Antibody substitutions against an ArsR-family regulator

The target is an ArsR-family DNA-binding transcriptional regulator from Actinomycetes, or possibly one domain of it. Its site combines helical surface with neighbouring loops, and the binder is an antibody Fv.

Target sequence: MTPQSLPQPAVEDLDLSDVLHALSDHSRRTILTVLASGPCRCGSLGLPLAKSTVSHHFKVLRECGLIHVEARGNTRTATLRRDDIEQRFPGLLAVTGILDAALQR

Starting design: VH: QITLKESGPTLVKPTQTLTLTCTVSGFSLTSAHIHWIRQPPGKALEWLGVILANGYILYNAAFMSRLTITKDNSKNQVVLTMNNMDPVDTATYYCARAEYLNTGIDYWGQGTLVTVSS VL: DIQMTQSPSSLSASVGDRVTITCKASQDIDYFVAWYQQKPGKAPKLLIYDADTRATGVPDRFSGSGYGTDFTFTISSLQPEDIATYFCQQYESFPLTFGQGTKLEIK

Predicted structure:
């Protein structure tokens, strides 16, 4: 089975308003903080949320361009688009605390 | 090549604090997640918590009040501290590595049996 | 917490037999299931992850299936070295939880 990338904006098409909207939610920032440590399967990640709510959060993160999702059958793996975000919005991940576990408190 | 090894006391008295060290080799703690899991004799495995590559920690709520996980990346060590030990905490304690946070756990230490007894 | 209920608790079979073990989750966990083999005095060994994917180096006789709440682990032709306890484990949500195990013996 060949992995298939789910739709996402090109790095030059990342929109600041979309990105800031995605970052305004605590649960989405938690997801990004987990992904800063490496790829992970799309799932609850310890959040006390319904599955449809978690799925919605991943969709928002993907469509604004903060994460990349690869699908292989039923399996979905998410990766933080760290280099693309730093290219487009230098310092954003640092100032929001996503790269530093100490700032998650 | 990837190894994990648990070390620490094998006998602990009730109310004492348990400290176990997981020493890893063949990978960097900055690129991996380390779980602590225990198995009481003849019983199911119990997940205690995980420390992520970036230092973020998830604890099992059932143990959270008396459990601390820390790590020292430069020493390749992850430390479990569990306060107020009780005979029901007698178990084999494992540290283990997974490639992703939510996947199968593919590298396990050999485990260390900790007995809590007067 | 998601409870993983495993069946049967023990089982005895002959070499060459097809062995089936089931695991039921207390809520929908999609495909986030692993199966482990544990021999006495040893750490668990990962056999299957994502419900149906064999871990590296695991023989073809081991397989898994299922989605949602009902999961099946199968040994297609039991070998003498397969004497062990087998566990399912969910990783859809935290805390991670394990089945109570199925003790497999050769008769």
């Amino acid at each position: 089975m060949t992995p298939q990338s789910l739709p996402q904006p090109a790095v030059e098409d990342l929109d600041l308003s979309d990105v800031l909207h995605a970052l305004s939610d605590h649960s989405r920032r938690t997801i990004l903080t987990v992904l800063a440590s490496g790829p992970c399967r799309c799932g609850s990640l310890g959040l006390p949320l319904a599955k449809s709510t978690v799925s919605h959060h991943f969709k928002v993160l993907r469509e604004c361009g903060l994460i990349h999702v690869e699908a292989r059958g039923n399996t979905r793996t998410a990766t933080l688009r760290r280099d693309d975000i730093e290219q487009r919005f230098p310092g954003l991940l640092a100032v929001t605390g996503i790269l530093d576990a100490a700032l998650q408190r | 090549q990837i190894t994990l090894k648990e070390s620490g006391p094998t006998l602990v008295k009730p109310t004492q604090t348990l400290t176990l060290t997981c020493t890893v080799s063949g990978f960097s703690l900055t690129s991996a997640h380390i779980h602590w899991i225990r198995q009481p004799p003849g019983k199911a495995l119990e997940w205690l918590g995980v420390i992520l590559a970036n230092g973020y920690i998830l604890y099992n709520a059932a143990f959270m009040s008396r459990l601390t996980i820390t790590k020292d990346n430069s020493k390749n060590q992850v430390v479990l501290t569990m306060n107020n030990m009780d005979p029901v905490d007698t178990a084999t304690y494992y540290c283990a590595r997974a490639e992703y946070l939510n996947t199968g756990i593919d590298y396990w230490g050999q485990g260390t049996l900790v007995t809590v007894s007067s | 917490d998601i409870q993983m209920t495993q069946s049967p608790s023990s089982l005895s079979a002959s070499v060459g037999d097809r062995v089936t073990i089931t695991c039921k989750a207390s809520q929908d966990i999609d495909y986030f299931v692993a199966w482990y083999q544990q021999k006495p005095g040893k750490a668990p060994k990962l056999l299957i992850y994502d419900a149906d994917t064999r871990a590296t180096g695991v023989p073809d006789r081991f397989s898994g299936s299922g989605y949602g709440t009902d999961f099946t682990f199968t040994i297609s032709s039991l070998q003498p070295e397969d004497i062990a306890t087998y566990f399912c484990q969910q990783y859809e949500s935290f805390p991670l939880t394990f089945g109570q195990g199925t003790k497999l013996e050769i008769k």

Every structure and binding effect described here is computed, not measured. Numbering runs sequentially along each chain, without an antibody numbering scheme. Each design is made from and compared with the baseline, the best design so far.

1. Problem: What do heavy-chain A53S in CDR-H2 and N102D in CDR-H3 do? Solution: They are predicted to weaken binding and are dropped. In the baseline, heavy-chain A53 grazes target S37, while heavy-chain N102 rests against target R41 and hydrogen-bonds to its backbone. The variant cannot be placed reliably, so whether the new acid reaches that arginine is unknown.

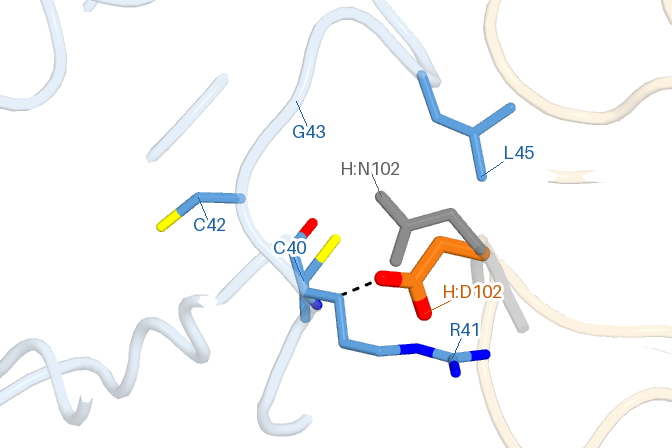
Heavy-chain N102D, with the old side chain gray, the new one orange, and target residues including C40, R41 and G43 blue. The close-ups each come from a single predicted structure, whose polar contacts are dashed; a bond that most other predictions lack is treated as absent in the text.

2. Problem: How do light-chain E92S and F94W in CDR-L3 fare? Solution: The design ranks lower, and the baseline stays. Light-chain E92 contacts target K51 and bonds through its backbone to target S44, while light-chain F94 lies against target L45 and G46. Lost charge or added bulk could matter, but the new arrangement is uncertain.

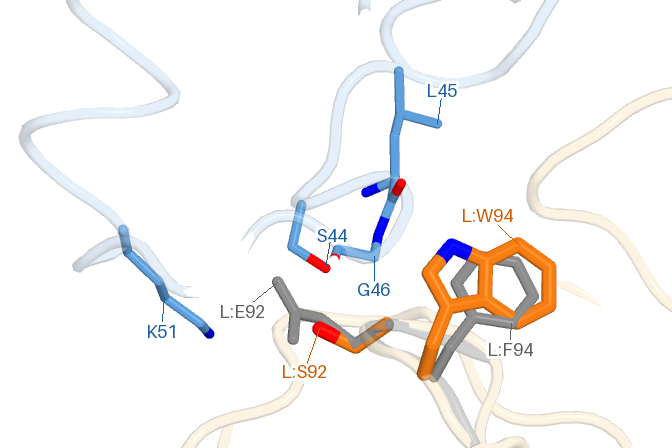
Light-chain F94W and E92S overlaid on the earlier pose, near target S44, L45, G46 and K51.

3. Problem: What follows from light-chain D30S and Y31R in CDR-L1? Solution: Predicted binding weakens, so neither is kept. Light-chain D30 forms a salt bridge with target K51, and light-chain Y31 hydrogen-bonds to the backbone of target N74 and R76. A more positive loop may suit these basic surroundings poorly, though no dependable model confirms this.

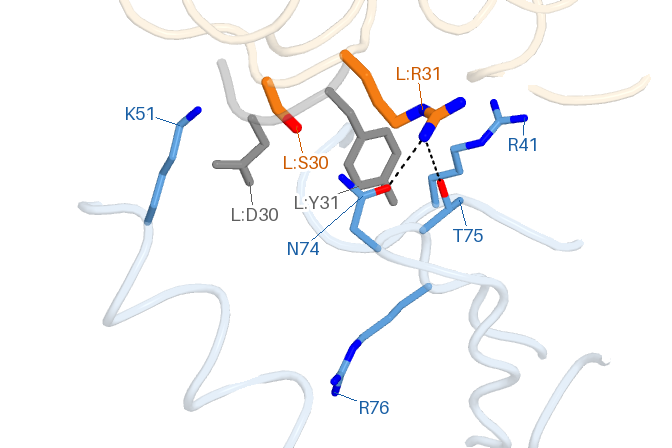
Light-chain Y31R and D30S beside target R41, K51 and N74 to R76.

4. Problem: What if heavy-chain L101M in CDR-H3 accompanies light-chain Y31Q? Solution: The pair ranks lower and is set aside. Heavy-chain L101 only brushes target V34 and L45, whereas light-chain Y31 sits against target N74 and T75. Glutamine can hydrogen-bond but lacks a broad ring, a possible cost that the unresolved pose leaves open.

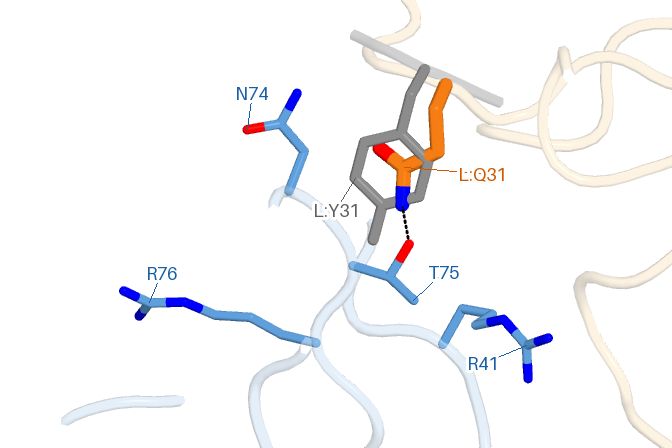
Light-chain Y31Q with target R41, N74, T75 and R76.

5. Problem: How does the antibody respond to heavy-chain L52T and L101W with light-chain F94L? Solution: It is predicted to bind more weakly, so the baseline holds. The substitutions shrink heavy-chain L52, a CDR-H2 contact for target V34, and redistribute bulk around target L45. Without a trustworthy pose, the loss cannot be traced to any one of them.

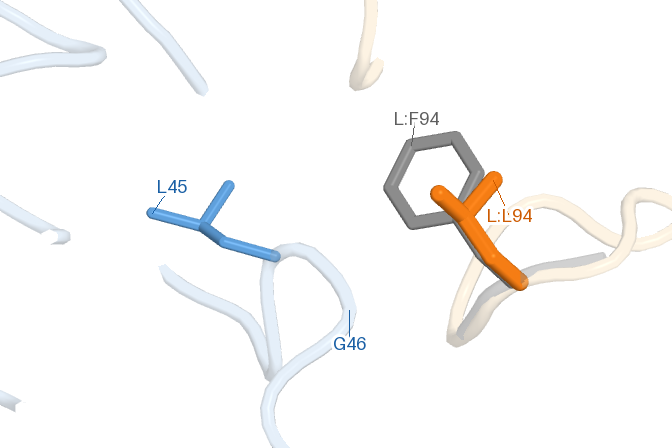
Light-chain F94L superimposed on the earlier pose beside target L45 and G46.

6. Problem: What comes of heavy-chain N102M with light-chain I29Y and D30Q in CDR-L1? Solution: This design ranks lower and is discarded. It gives up a polar amide beside target R41 and an acid paired with target K51, and enlarges light-chain I29, which scarcely reaches that lysine. The resulting contacts cannot be assigned.

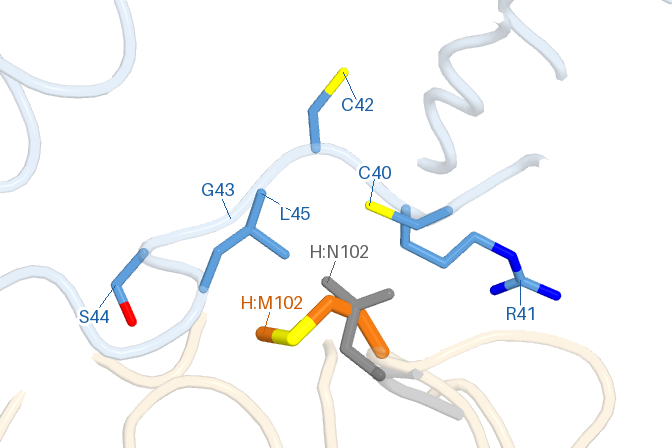
Heavy-chain N102M laid over the earlier pose, along target C40 to L45.

7. Problem: What is the effect of heavy-chain Y56K in CDR-H2 and Y100D in CDR-H3, plus light-chain Y31R? Solution: They are predicted to weaken binding and are not retained. Heavy-chain Y56 contacts target A101 and Q104, and heavy-chain Y100 covers target P39 and C40. Trading rings for charges may sacrifice packing, although the variant's placement is unclear.

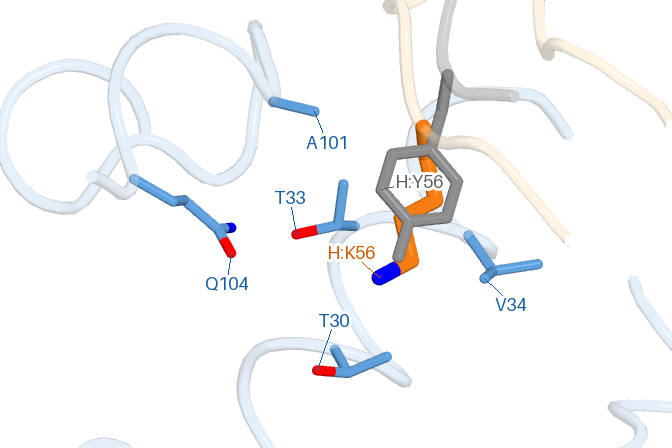
Heavy-chain Y56K among target T30, T33, V34, A101 and Q104.

8. Problem: Where does heavy-chain N102D rank when combined with light-chain E92Y and S93I in CDR-L3? Solution: It ranks lower, leaving the baseline unchanged. The original residues meet target R41, S44 and K51, with light-chain S93 only skimming target S44. No reliable complex emerges, so contacts do not explain the result.

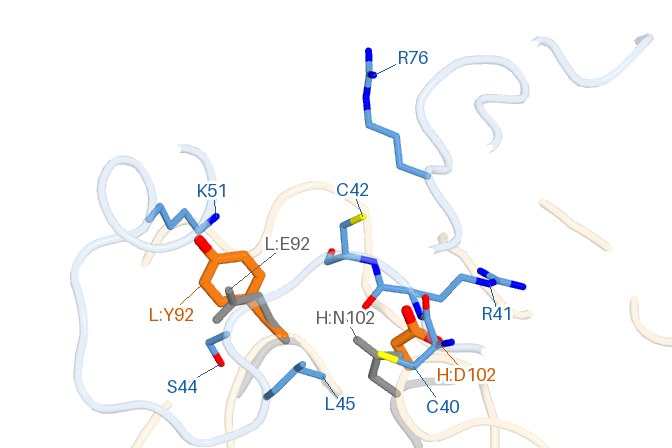
Heavy-chain N102D and light-chain E92Y on the earlier pose, near target R41, S44 and K51.

9. Problem: What happens with heavy-chain L101I plus light-chain I29T and F94S? Solution: The combination is predicted to strengthen binding and becomes the baseline. Heavy-chain I101 settles against target L45, which leucine only brushed. Light-chain S94 trades contact with target L45 for target L47 and makes a backbone-to-backbone hydrogen bond with target G46. Light-chain T29 has no lasting contact. Elsewhere, light-chain F32 gains target C42, and light-chain Y31 loses its bond to target N74. A closer fit along the target loop may explain the shared gain.

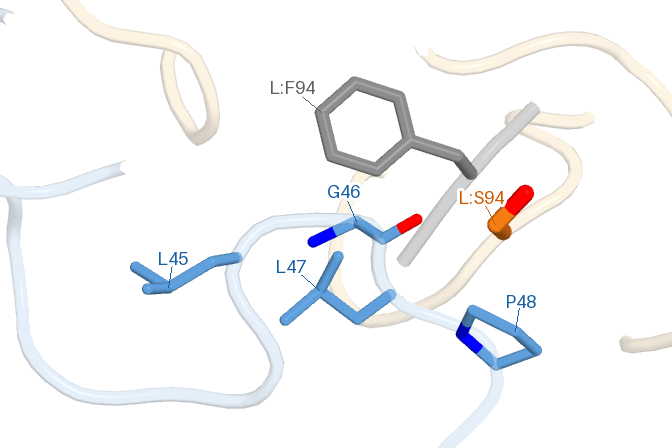
Light-chain F94S beside target L45, G46, L47 and P48.

10. Problem: How do heavy-chain Y100Q and light-chain D30N and S93I fare? Solution: The design ranks far higher and is the new baseline. Where tyrosine lay across target P39 to R41, heavy-chain Q100 contacts target C40 and hydrogen-bonds to the backbone of target V34 and G38. Light-chain D30N removes a salt bridge to target K51, and light-chain S93I exchanges a backbone bond to target S44 for packing against target S44 and K51. Heavy-chain N54 moves from target T33 and S37 to bond with the backbone of target I98 and A101. Heavy-chain Y56 gains a bond to target H26, while heavy-chain L52 leaves target V34. The new hydrogen bonds may outweigh the losses, but no substitution is tested alone.

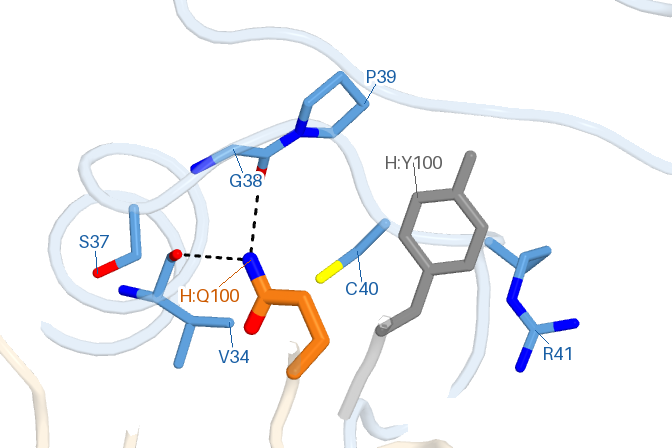
Heavy-chain Y100Q with target V34 and S37 to R41.

11. Problem: What do light-chain E92Y and S94F do together? Solution: The antibody is predicted to bind more tightly, and both enter the baseline. The pose shifts. Light-chain E92 had bonded to target S44, G46 and K51, whereas the tyrosine lies against target R41 and bonds to it through its own backbone. Light-chain S94F leaves target L47 and P48 to cover target L45 and pair backbones with target S44. Heavy-chain H33 and L52 gain packing at target S37, the latter also at target V34, while heavy-chain bonds to target H26, V34 and I98 disappear. Better packing plausibly compensates, and the mixed history of both positions suggests that context matters.

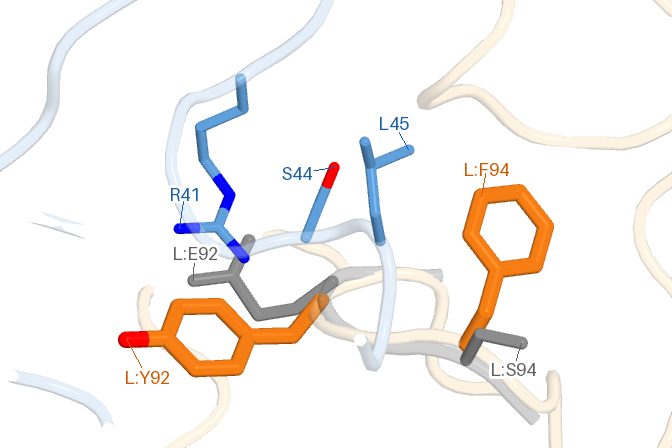
Light-chain E92Y and S94F near target R41, S44 and L45, with the old binder overlaid on the new pose.

12. Problem: What follows from light-chain N30D, Y92E and I93T? Solution: Predicted binding is much weaker, and the baseline stands. Light-chain N30 now hydrogen-bonds to target N74, light-chain Y92 meets target R41, and light-chain I93 rests on target S44 and G46. The original acids may not make up for lost packing, though the variant has no settled pose.

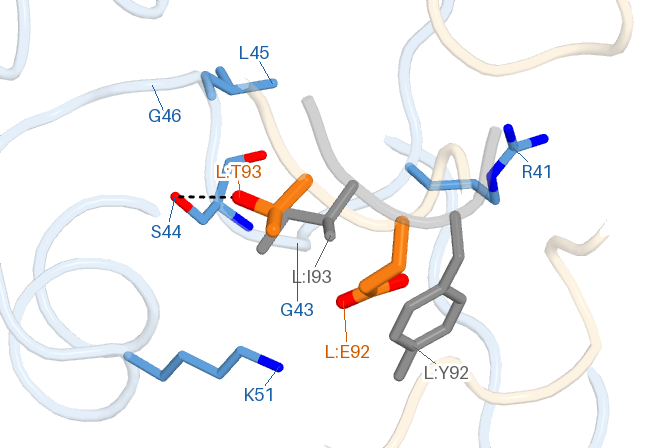
Light-chain I93T and Y92E beside target R41, S44, G46 and K51.

13. Problem: How do heavy-chain I57V in CDR-H2 and N102D compare with the baseline? Solution: They rank far lower and are dropped. Heavy-chain position 57 makes no persistent contact either way. Heavy-chain D102 keeps the bond to the backbone of target R41 and adds a salt bridge to that residue, as does light-chain D50. However, the hydrogen bond to target S44 goes, as do the light-chain Y92 bond to target R41 and packing by heavy-chain L52 on target S37 and light-chain F32 on target T75. Charge pairing seems to come at the expense of the surrounding fit.

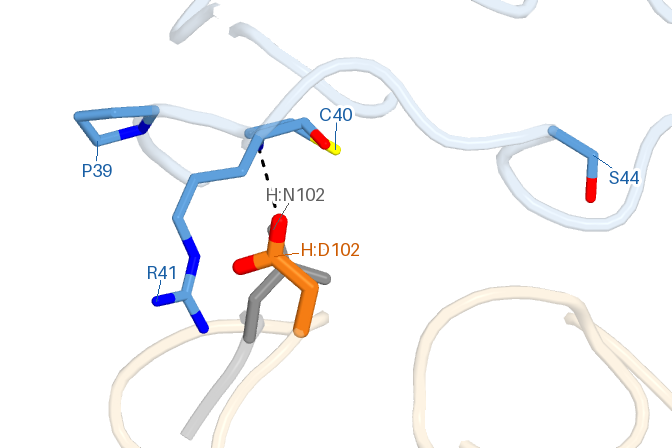
Heavy-chain N102D with target P39, C40, R41 and S44.

14. Problem: What if heavy-chain A53S joins light-chain N30L and I93Y? Solution: The design is predicted to bind much more weakly and is not kept. A leucine side chain cannot reproduce the light-chain N30 bond to target N74, and tyrosine may crowd target S44 and G46. Heavy-chain A53 has only a glancing contact with target S37. The variant's geometry is too uncertain to test these ideas.

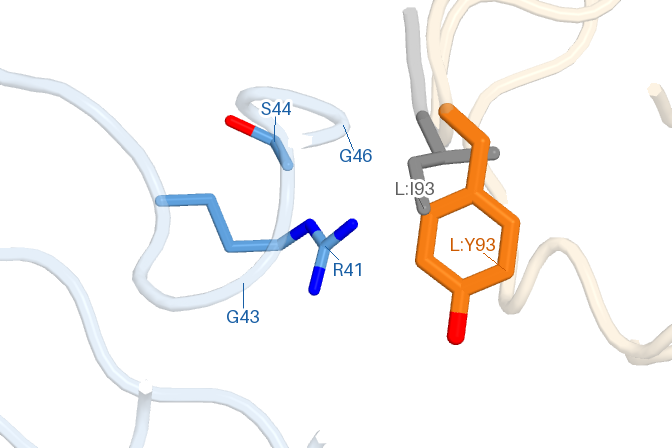
Light-chain I93Y placed on the earlier pose, near target R41, G43, S44 and G46.

15. Problem: What comes of heavy-chain H33L in CDR-H1 with light-chain Y31S and F32Y in CDR-L1? Solution: The design ranks far lower, so the baseline remains. Heavy-chain L33 hardly reaches target S37, where histidine packed. Light-chain S31 loses a faint contact with target T75, and light-chain Y32 keeps target R41 but also loses target T75. Hydrogen bonds from heavy-chain N54 to target S37 and heavy-chain N102 to target S44 vanish too, suggesting that both chains loosen.

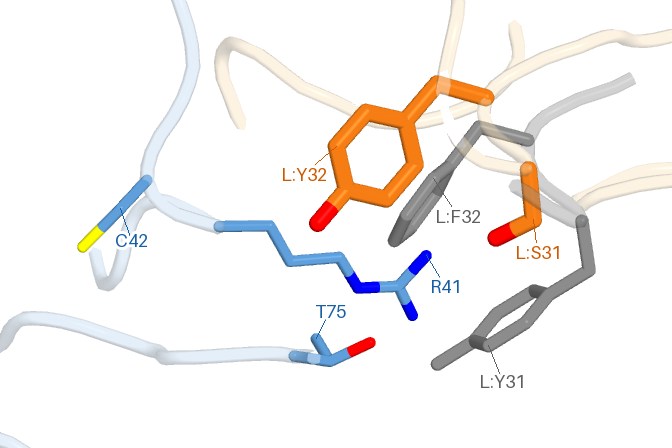
Light-chain F32Y and Y31S beside target R41, C42 and T75.

16. Problem: What is the effect of light-chain F32Y, Y92F and I93L? Solution: They are predicted to weaken binding greatly and are discarded. Of the rings against target R41, one gains a hydroxyl and the other loses one, while the side chain on target S44 and G46 changes its branching. This patch may demand precise shapes, but no dependable pose shows why.

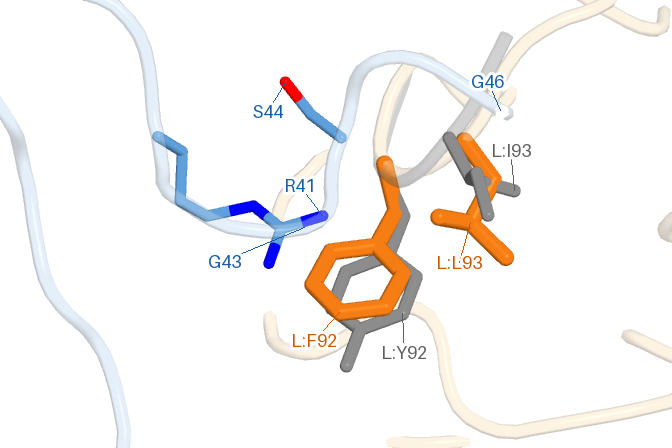
Light-chain I93L and Y92F overlaid on the earlier pose, with target R41, G43, S44 and G46.

17. Problem: How does heavy-chain G55D in CDR-H2 fare with light-chain F32Y and F94Y? Solution: The design ranks far lower, and the baseline is retained. It adds an acid where glycine grazes target A101, and hydroxyls to rings that contact target R41, T75 and L45. Extra polarity or bulk may fit poorly, though the new contacts remain undetermined.

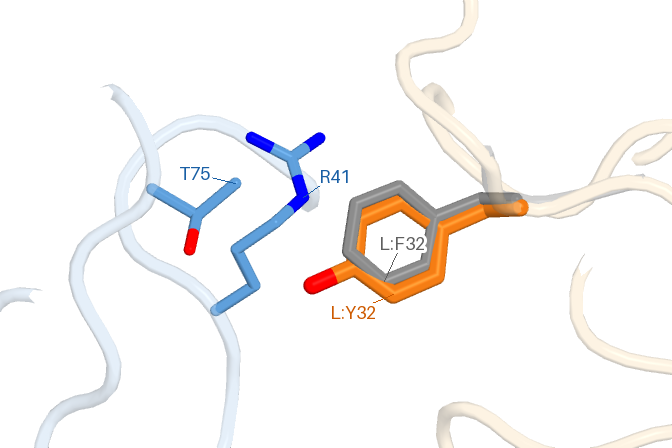
Light-chain F32Y superimposed on the earlier pose beside target R41 and T75.

Design 11 is the best overall, ranking far above the start with a confidently modelled interface. It carries heavy-chain Y100Q and L101I and light-chain I29T, D30N, E92Y and S93I, with light-chain F94 restored.

Final design: VH: QITLKESGPTLVKPTQTLTLTCTVSGFSLTSAHIHWIRQPPGKALEWLGVILANGYILYNAAFMSRLTITKDNSKNQVVLTMNNMDPVDTATYYCARAEQINTGIDYWGQGTLVTVSS VL: DIQMTQSPSSLSASVGDRVTITCKASQDTNYFVAWYQQKPGKAPKLLIYDADTRATGVPDRFSGSGYGTDFTFTISSLQPEDIATYFCQQYYIFPLTFGQGTKLEIK

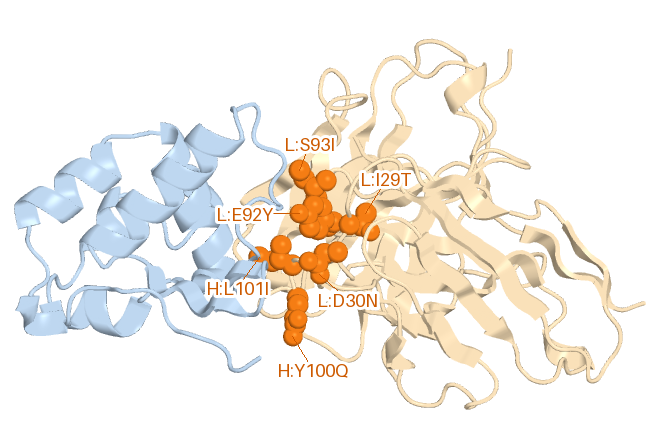
The whole final complex, with the target pale blue, the binder pale orange and side chains that differ from the start as orange spheres.

The predictions favor a close fit along the target loop from C40 to G46. In the light chain, this means aromatic F32 and Y92 against target R41, branched I93 over target S44 and G46, and nonpolar F94 on target L45. Light-chain N30 and framework Y67 supply hydrogen bonds to target N74.

In the heavy chain, the predictions favor hydrophobic I101 on target C40 and the neutral amide N102 bonding to target R41 and S44. Heavy-chain H33, L52 and Y56 provide ring and aliphatic packing against the target helices, where polar heavy-chain N54 bonds to target T33, S37 and A101. Heavy-chain Q100 and light-chain T29 arrive in higher-ranking combinations but are not among the final steady contacts.

The predictions disfavor designs containing heavy-chain N102D, light-chain F32Y or replacements for light-chain Y31, although each is tested only alongside other substitutions. Overall, they favor fitted packing and hydrogen bonds, many to the target's backbone, over adding acids simply because target R41 and K51 are nearby.